# Shaping a minibinder for a bacterial protein

The target is the bacterial protein Phenylacetic acid degradation B: MGLVTQKTARNTMDWDYFEVFAREELDGPLFHLGSVSAPNRAAAVGQARMVYSEKPWVEMCICPRVEVIPVISVNDMIGIA

The starting design is a helical minibinder of 74 residues: SRERAELIRRFEEALALAARVKDEEKSRRFRDMLGSLRDAFRENPNPSRIIIEIARPVVERARRTLEEAIRREQ

The predicted pose of the binder on its target:
Amino acid sequence: MGLVTQKTARNTMDWDYFEVFAREELDGPLFHLGSVSAPNRAAAVGQARMVYSEKPWVEMCICPRVEVIPVISVNDMIGIA
Amino acid sequence: SRERAELIRRFEEALALAARVKDEEKSRRFRDMLGSLRDAFRENPNPSRIIIEIARPVVERARRTLEEAIRREQ
């Protein structure tokens, strides 16, 4: 983290991306709807719900983008926030 | 900066709208989000142009959503 803080422009790039997932039915698939950019989890929760409000989702969760690990052999996202 | 101060003012105005929403769960959701965003700008004396441009549509959409909620409750 120390040397990686060469992102010294924290004043300019200190918000994180959060990936937003939701499902329309209790036993349905969890869709990746998109992302929001926010300074922390509390703001991201509210932004996600406000931004992706076009359907009556039965469940919505977010995950910091940095915690999403690419696995090219997997077609599904595992993980409920 | 003037843009930072304007955004903080807009977040404070939106927080006032959230307090007028009778639906307690909705009011709390928006107060948490808007408070977090306002505090982020208060703690960042020199926000980047990118952060400002991300935040501006967020507070504007929150304002519109809250105004609609208040109207529906009348």
């Amino acid at each position: 983290m120390g040397l990686v803080t060469q992102k010294t422009a924290r004043n300019t790039m200190d918000w994180d991306y959060f990936e937003v997932f939701a499902r329309e039915e209790l036993d349905g698939p969890l869709f990746h709807l998109g992302s929001v950019s926010a300074p922390n989890r509390a703001a991201a929760v509210g932004q996600a719900r406000m931004v992706y409000s076009e359907k009556p989702w039965v469940e919505m969760c977010i995950c910091p983008r940095v915690e999403v690990i690419p696995v090219i052999s997997v077609n599904d996202m595992i993980g409920i926030a | 900066s003037r843009e930072r101060a304007e955004l903080i003012r807009r977040f404070e105005e939106a927080l006032a709208l959230a307090a007028r929403v009778k639906d307690e769960e909705k009011s709390r959701r928006f107060r948490d989000m808007l408070g977090s965003l306002r505090d982020a700008f208060r703690e960042n004396p020199n926000p980047s142009r990118i952060i400002i441009e991300i935040a501006r549509p967020v507070v504007e959409r929150a304002r519109r959503t809250l105004e609609e909620a208040i109207r529906r409750e009348q």

The site centers on a target helix bearing Ala42, Ala43, Val45, Gly46, Gln47, Arg49, Met50 and Val51. Target loops add Met13, Asp14, Trp15, Pro39, Asn40, Ser53 and Glu54, while strands supply Tyr17 and Ser37.

All structures and binding outcomes here are computed, not measured in the lab. Each variant is made from the running best and compared with it, beginning with the starting design. Edits always refer to the binder.

## 1. Ile51Gln and Val58Leu

With Ile51Gln and Val58Leu, both in helix 3, predicted binding is far stronger. The model cannot place the starting design reliably, but now Gln51 hydrogen-bonds to the backbone of target Met13 and rests against target Trp15, while Leu58 meets target Gln47 and Met50. Glutamine offers an amide that isoleucine lacks, and leucine reaches farther than valine, so either could contribute. Both edits carry forward.

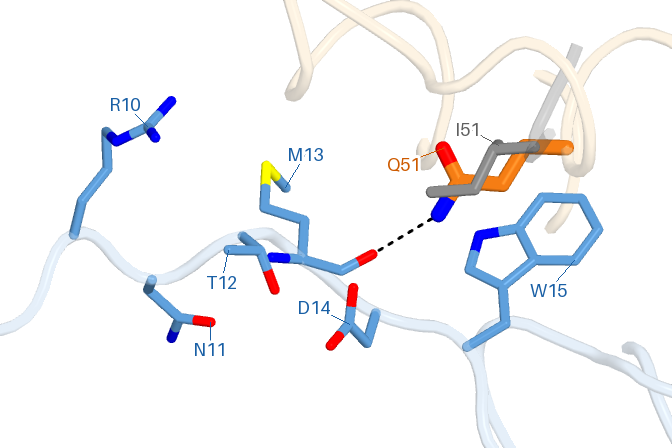
Ile51Gln, with the old side chain in gray, the new one in orange, and target residues including Met13 and Trp15 in blue. The close-ups each come from a single predicted structure, whose polar contacts are dashed; a bond that most other predictions lack is treated as absent in the text.

## 2. Gln51Phe and Leu58Phe

Gln51Phe with Leu58Phe is strongly disfavored by the calculation, and no dependable binding arrangement emerges. Phenylalanine cannot reproduce a glutamine side chain's hydrogen bond, and its ring may be too bulky where Leu58 meets the target helix. The two effects cannot be separated here.

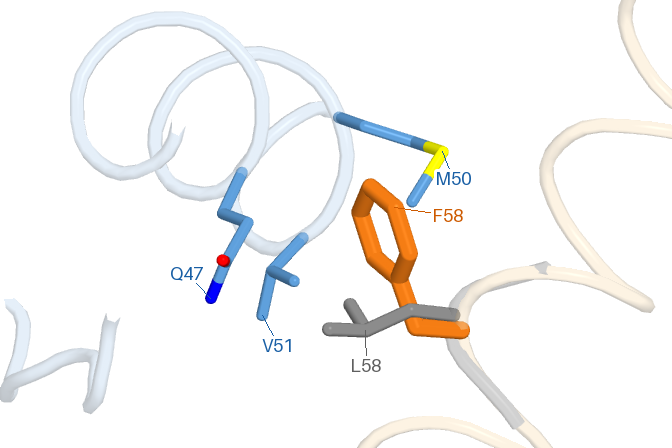
Leu58Phe, overlaid on the earlier pose beside target Gln47, Met50 and Val51.

## 3. Leu58Ser

Leu58Ser alone makes the design far less likely to bind, by the model, which no longer settles on a complex. Serine is short and polar, so it probably cannot replace leucine's packing against target Gln47 and Met50. This single edit shows that position 58 matters in its own right.

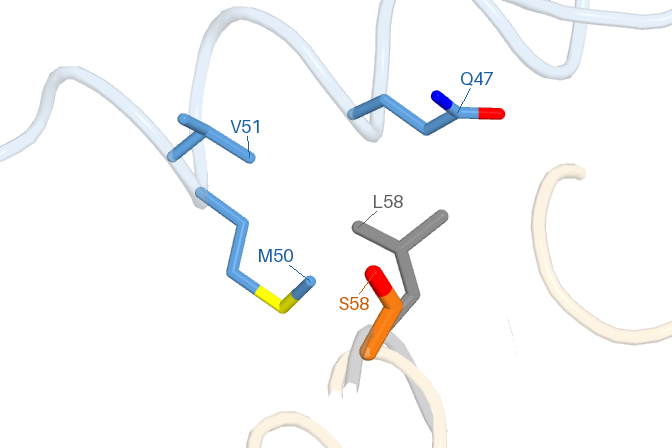
Leu58Ser, superimposed on the earlier pose near target Gln47, Met50 and Val51.

## 4. Glu43Lys and Leu58Pro

Predicted binding is much weaker with Glu43Lys and Leu58Pro, and the binder's placement becomes uncertain. Glu43, in helix 2, only grazes target Met13, so proline is the likelier cause. It removes the leucine side chain and, lacking a backbone amide hydrogen, tends to disrupt helices.

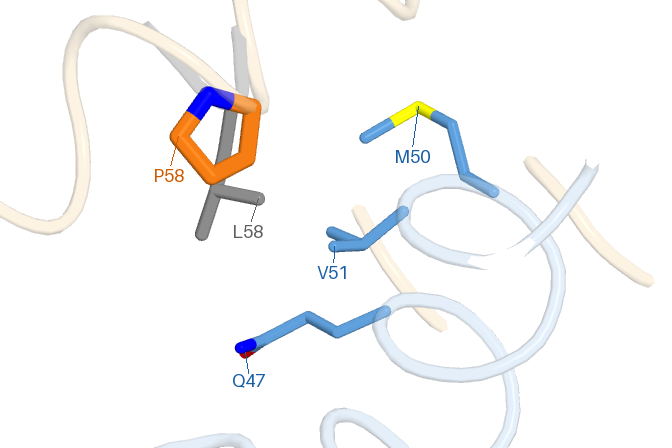
Leu58Pro on the earlier pose, with target Gln47, Met50 and Val51.

## 5. Glu43Asn and Arg61Lys

Glu43Asn and Arg61Lys leave predicted binding about the same, and the running best stands. Arg61, in helix 3, lies against target Met50 and Val51 and hydrogen-bonds to their backbones and to target Ser53. Lys61 keeps only the Met50 packing, while Asn43 makes no lasting contact. The contacts do not explain why these losses cost so little.

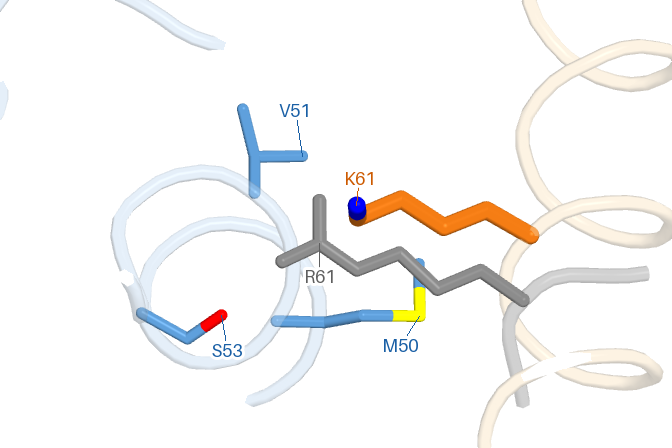
Arg61Lys beside target Met50, Val51 and Ser53.

## 6. Arg29Leu

The calculation favors Arg29Leu, in helix 2, and the edit joins the running best. Arg29 sits against target Arg49, bringing positive charges together. Leucine keeps that packing, presumably without the repulsion, and also reaches target Gly46. Nearby, binder Met33 gains contact with target Ala43 and binder Ser36 hydrogen-bonds to target Asn40, although binder Arg61 loses its bond to the target's Val51 backbone.

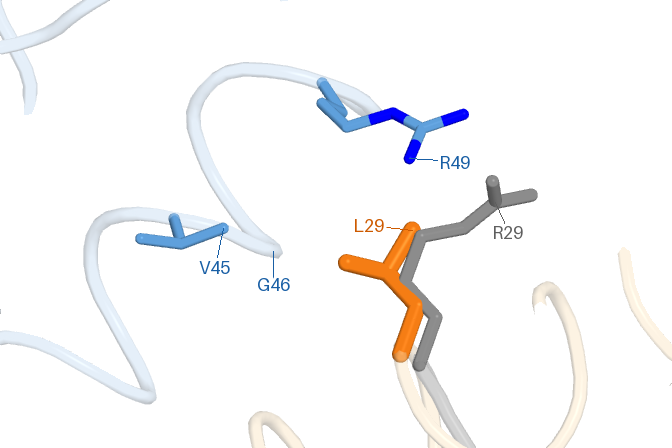
Arg29Leu with target Val45, Gly46 and Arg49.

## 7. Ser36Leu

Ser36Leu, in helix 2, greatly weakens predicted binding. Leucine touches target Ala42 and Ala43 but gives up serine's hydrogen bond to target Asn40, and binder Met33 and Leu37 both lose contact with Ala43. The larger side chain may prop the helix away from the surface, gaining contact at its neighbors' expense.

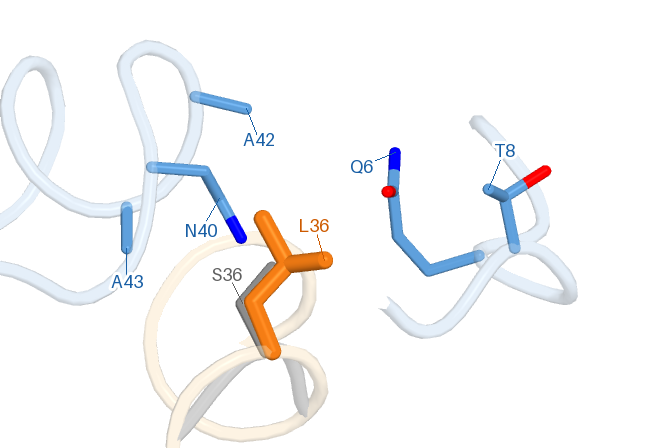
Ser36Leu near target Asn40, Ala42 and Ala43, with the old binder overlaid on the new pose.

## 8. Phe30Ser, Leu37Val and Leu58Trp

The combination of Phe30Ser, Leu37Val and Leu58Trp is heavily disfavored by the calculation and yields no reliable complex. In the running best, Phe30 leans on target Met50, and Leu37 on target Trp15, Pro39 and Ala43. Shrinking both probably strips nonpolar contact from helix 2, while tryptophan may overfill position 58. No one edit can take the blame.

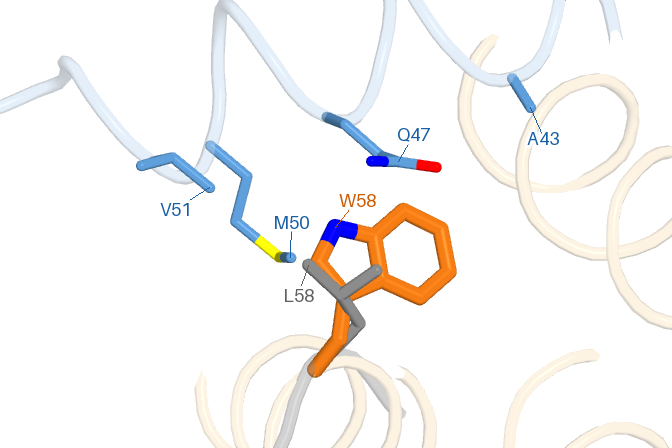
Leu58Trp, laid over the earlier pose near target Ala43, Gln47, Met50 and Val51.

## 9. Met33Tyr

By the model, the Met33Tyr variant is far less likely to bind, and its docking is uncertain. Met33 stretches from helix 2 across target Ala43, Gly46, Gln47 and Met50. A flexible methionine can follow that helical surface, whereas a rigid ring with a polar tip probably cannot.

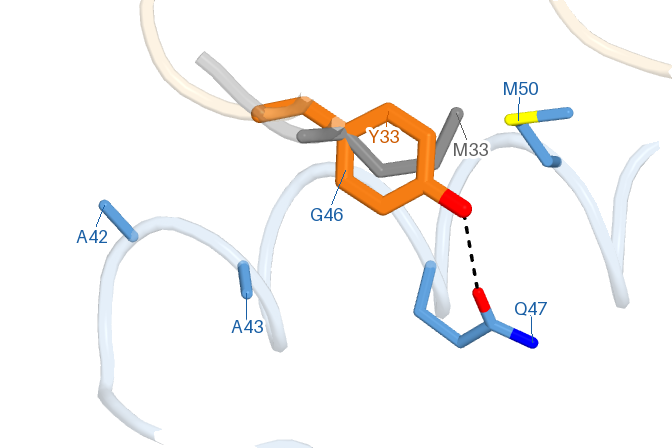
Met33Tyr among target Ala43, Gly46, Gln47 and Met50.

## 10. Gln51Pro

Gln51Pro makes predicted binding much weaker, leaving the binder without a well-defined position. Proline cannot supply glutamine's hydrogen bond to the target's Met13 backbone and may fit less well against target Trp15. It could also distort helix 3, so this result does not isolate the value of the hydrogen bond.

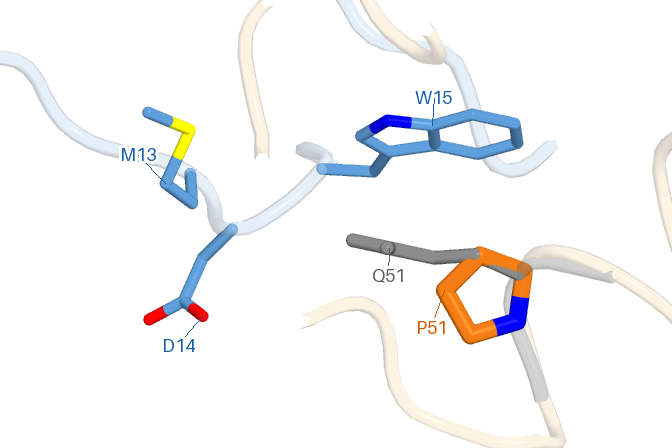
Gln51Pro on the earlier pose, beside target Met13, Asp14 and Trp15.

## 11. Glu43Asn, Ile50Glu and Glu67Leu

Together, Glu43Asn, Ile50Glu and Glu67Leu give stronger predicted binding, and all three carry forward. Ile50, in helix 3, has no steady partner on the target, whereas Glu50 hydrogen-bonds to target Tyr17. Asn43 merely brushes target Met13, and position 67 makes no stable contact before or after. The new bond is a plausible explanation, though it is not tested alone.

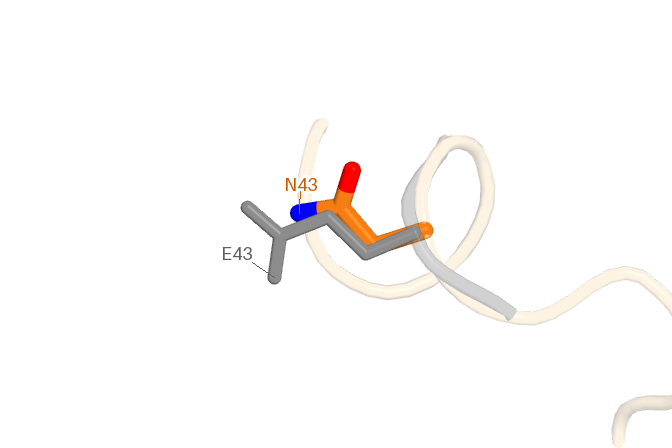
Glu43Asn, with no target residue near enough to be drawn.

## 12. Leu29Gln, Leu58Ile and Arg61Lys

The calculation disfavors Leu29Gln, Leu58Ile and Arg61Lys as a set. Gln29 gains a hydrogen bond to target Arg49 but leaves target Gly46, and Ile58 retains leucine's partners. Lys61 holds on to target Met50 but loses target Val51, Ser53 and the salt bridge that Arg61 now makes with target Glu54. Since lysine is tolerated in variant 5, the cost may lie in that newer bridge or in the other edits.

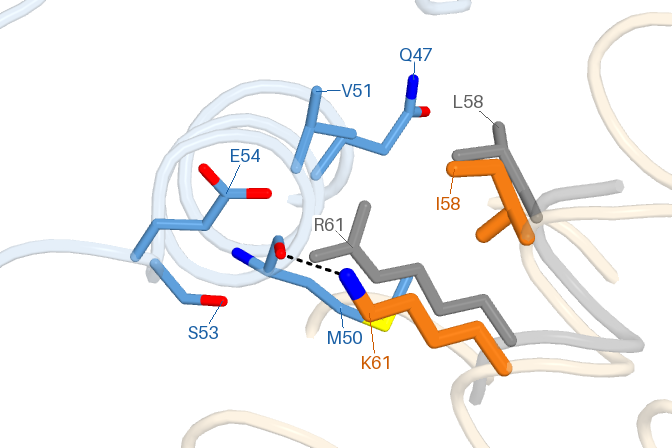
Arg61Lys and Leu58Ile with target Gln47, Met50, Val51, Ser53 and Glu54.

## 13. Asp32Trp, Arg61Gly and Ala62Phe

Asp32Trp, Arg61Gly and Ala62Phe make binding far less likely, by the model, which finds no convincing fit. Glycine removes the side chain behind Arg61's polar network and can loosen a helix. Asp32 and Ala62 only skim target Ala42 and Met50, respectively, but large rings there might crowd the interface.

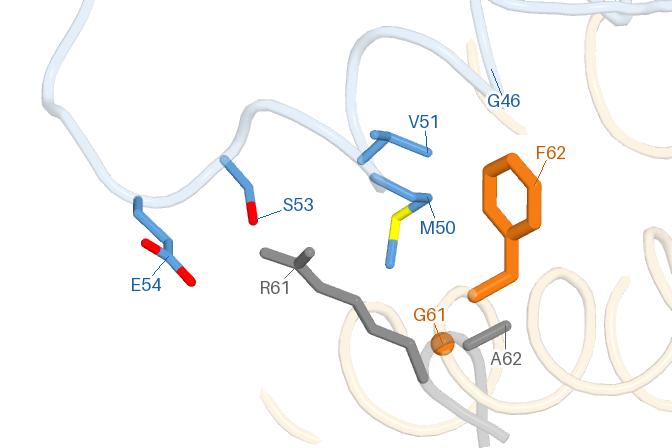
Arg61Gly and Ala62Phe near target Gly46, Met50, Val51, Ser53 and Glu54.

## 14. Arg61Tyr

Predicted binding falls sharply with Arg61Tyr alone. Tyrosine still touches target Met50, but arginine's hydrogen bonds, its packing against target Val51 and its salt bridge to target Glu54 disappear. Backbone carbonyls and an acidic residue at this end of the target helix appear to suit a long, positively charged donor, which also fits lysine's tolerance in variant 5.

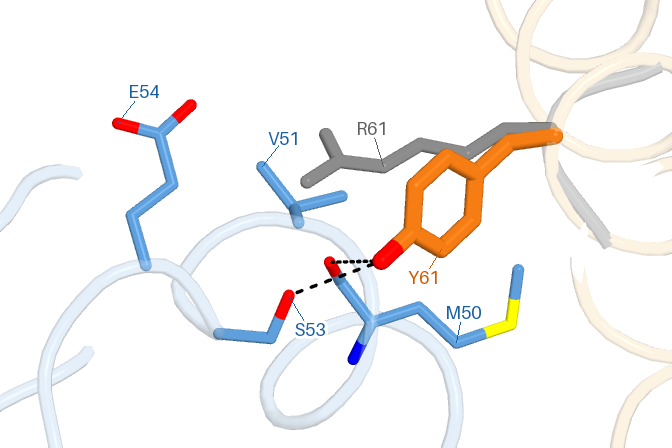
Arg61Tyr beside target Met50, Val51, Ser53 and Glu54.

## 15. Phe41Leu and Glu50Lys

With Phe41Leu and Glu50Lys, predicted binding is essentially unchanged, and neither edit is kept. Leu41, in helix 2, loses phenylalanine's contact with target Trp15, while Lys50 still hydrogen-bonds to target Tyr17. A tyrosine hydroxyl can both donate and accept, which may explain why either charge is accommodated at position 50.

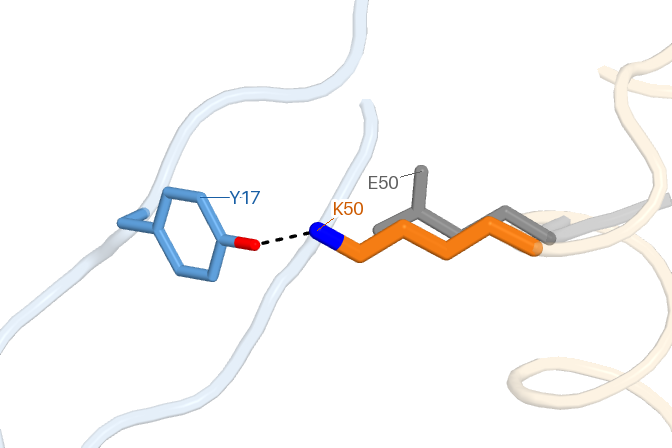
Glu50Lys next to target Tyr17.

## 16. Phe41Leu, Asn43Met and Arg61Trp

The calculation strongly disfavors Phe41Leu, Asn43Met and Arg61Trp together, and cannot seat the binder with confidence. Phe41Leu is tolerated in variant 15, and Asn43 hardly reaches target Met13. Suspicion therefore falls on tryptophan, which, like tyrosine, lacks the charge and multiple donors that arginine presents to the target from Met50 to Glu54.

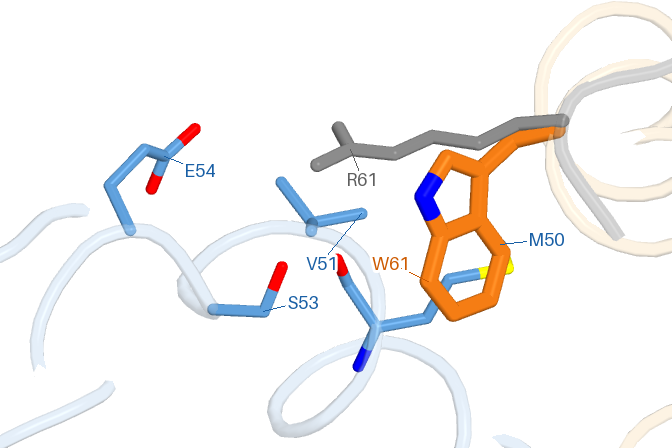
Arg61Trp, overlaid on the earlier pose with target Met50, Val51, Ser53 and Glu54.

## 17. Ile54Phe

Ile54Phe, in helix 3, leaves predicted binding far weaker. Phenylalanine keeps isoleucine's contact with target Trp15 and adds target Ser37, and binder Gln51 gains packing against target Met13. However, binder Glu50 loses its hydrogen bond to target Tyr17. The ring may shift the helix, though the contacts do not fully explain so large a drop.

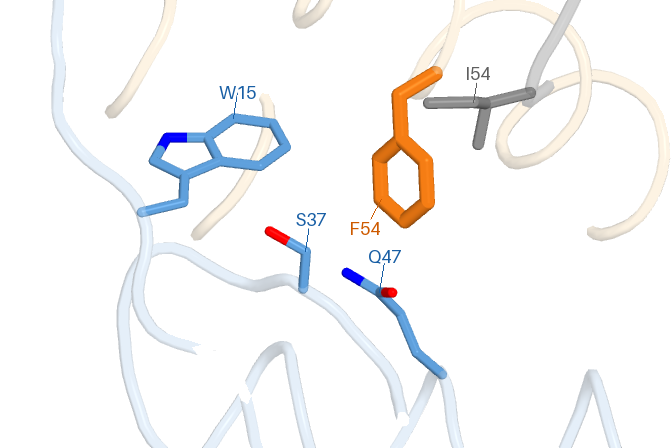
Ile54Phe with target Trp15, Ser37 and Gln47.

## 18. Glu50Ala and Ala62Val

The variant carrying Glu50Ala and Ala62Val is less likely to bind, by the model. Val62 makes fuller contact with target Met50 than alanine does, but Ala50 loses the hydrogen bond to target Tyr17. A useful role for that bond would fit variants 11 and 15, although crowding by valine cannot be excluded.

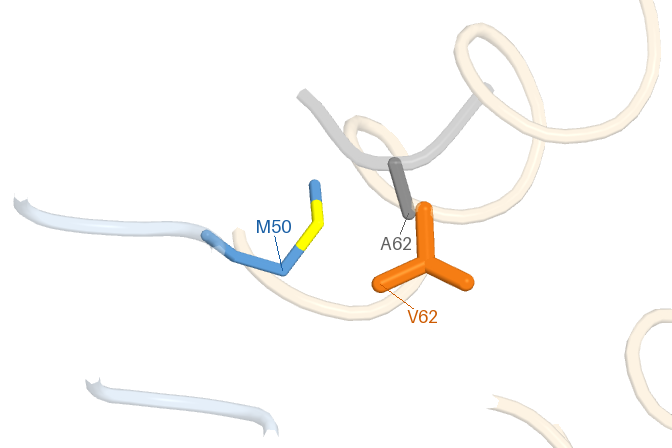
Ala62Val beside target Met50.

## What this target wants from a binder

The overall best is variant 11, with far stronger predicted binding than the start. It carries Arg29Leu, Glu43Asn, Ile50Glu, Ile51Gln, Val58Leu and Glu67Leu.

Its sequence is: SRERAELIRRFEEALALAARVKDEEKSRLFRDMLGSLRDAFRNNPNPSREQIEIARPLVERARRTLLEAIRREQ

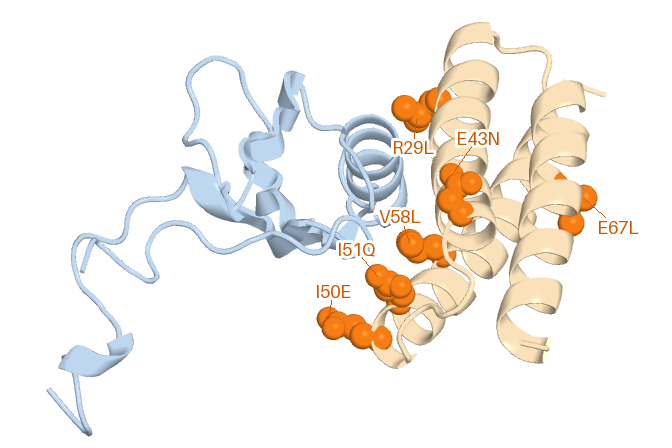
The whole final complex, with the target in pale blue, the binder in pale orange, and side chains that differ from the start as orange spheres.

The predictions favor a closely fitted nonpolar face on binder helices 2 and 3. Flexible Met33 and medium-sized Leu58 cover the target helix around Gln47 and Met50, with binder Phe30 alongside. Binder Leu37 and Ile54 meet target Trp15, and binder Ala40 rests on target Pro39. Binder Phe41 also touches Trp15 but appears replaceable.

Around that face, the model favors matched polar partners: small Ser36 for target Asn40, Gln51 for the target's Met13 backbone, and a hydrogen-bonding side chain of either charge at position 50 for target Tyr17. Position 61 suits a long, positive side chain, with arginine making the fullest contacts. Near target Arg49, leucine is preferred to arginine at position 29, while binder Glu25 supplies an opposite charge.

The predictions argue against aromatic replacements at positions 33, 54 and 61, leucine at 36, serine at 58 and proline at 51. Rings or proline at 58 also look unfavorable, though they appear only alongside other edits. In these calculations, extra bulk is a poor trade when it costs a hydrogen bond or a neighbor's packing.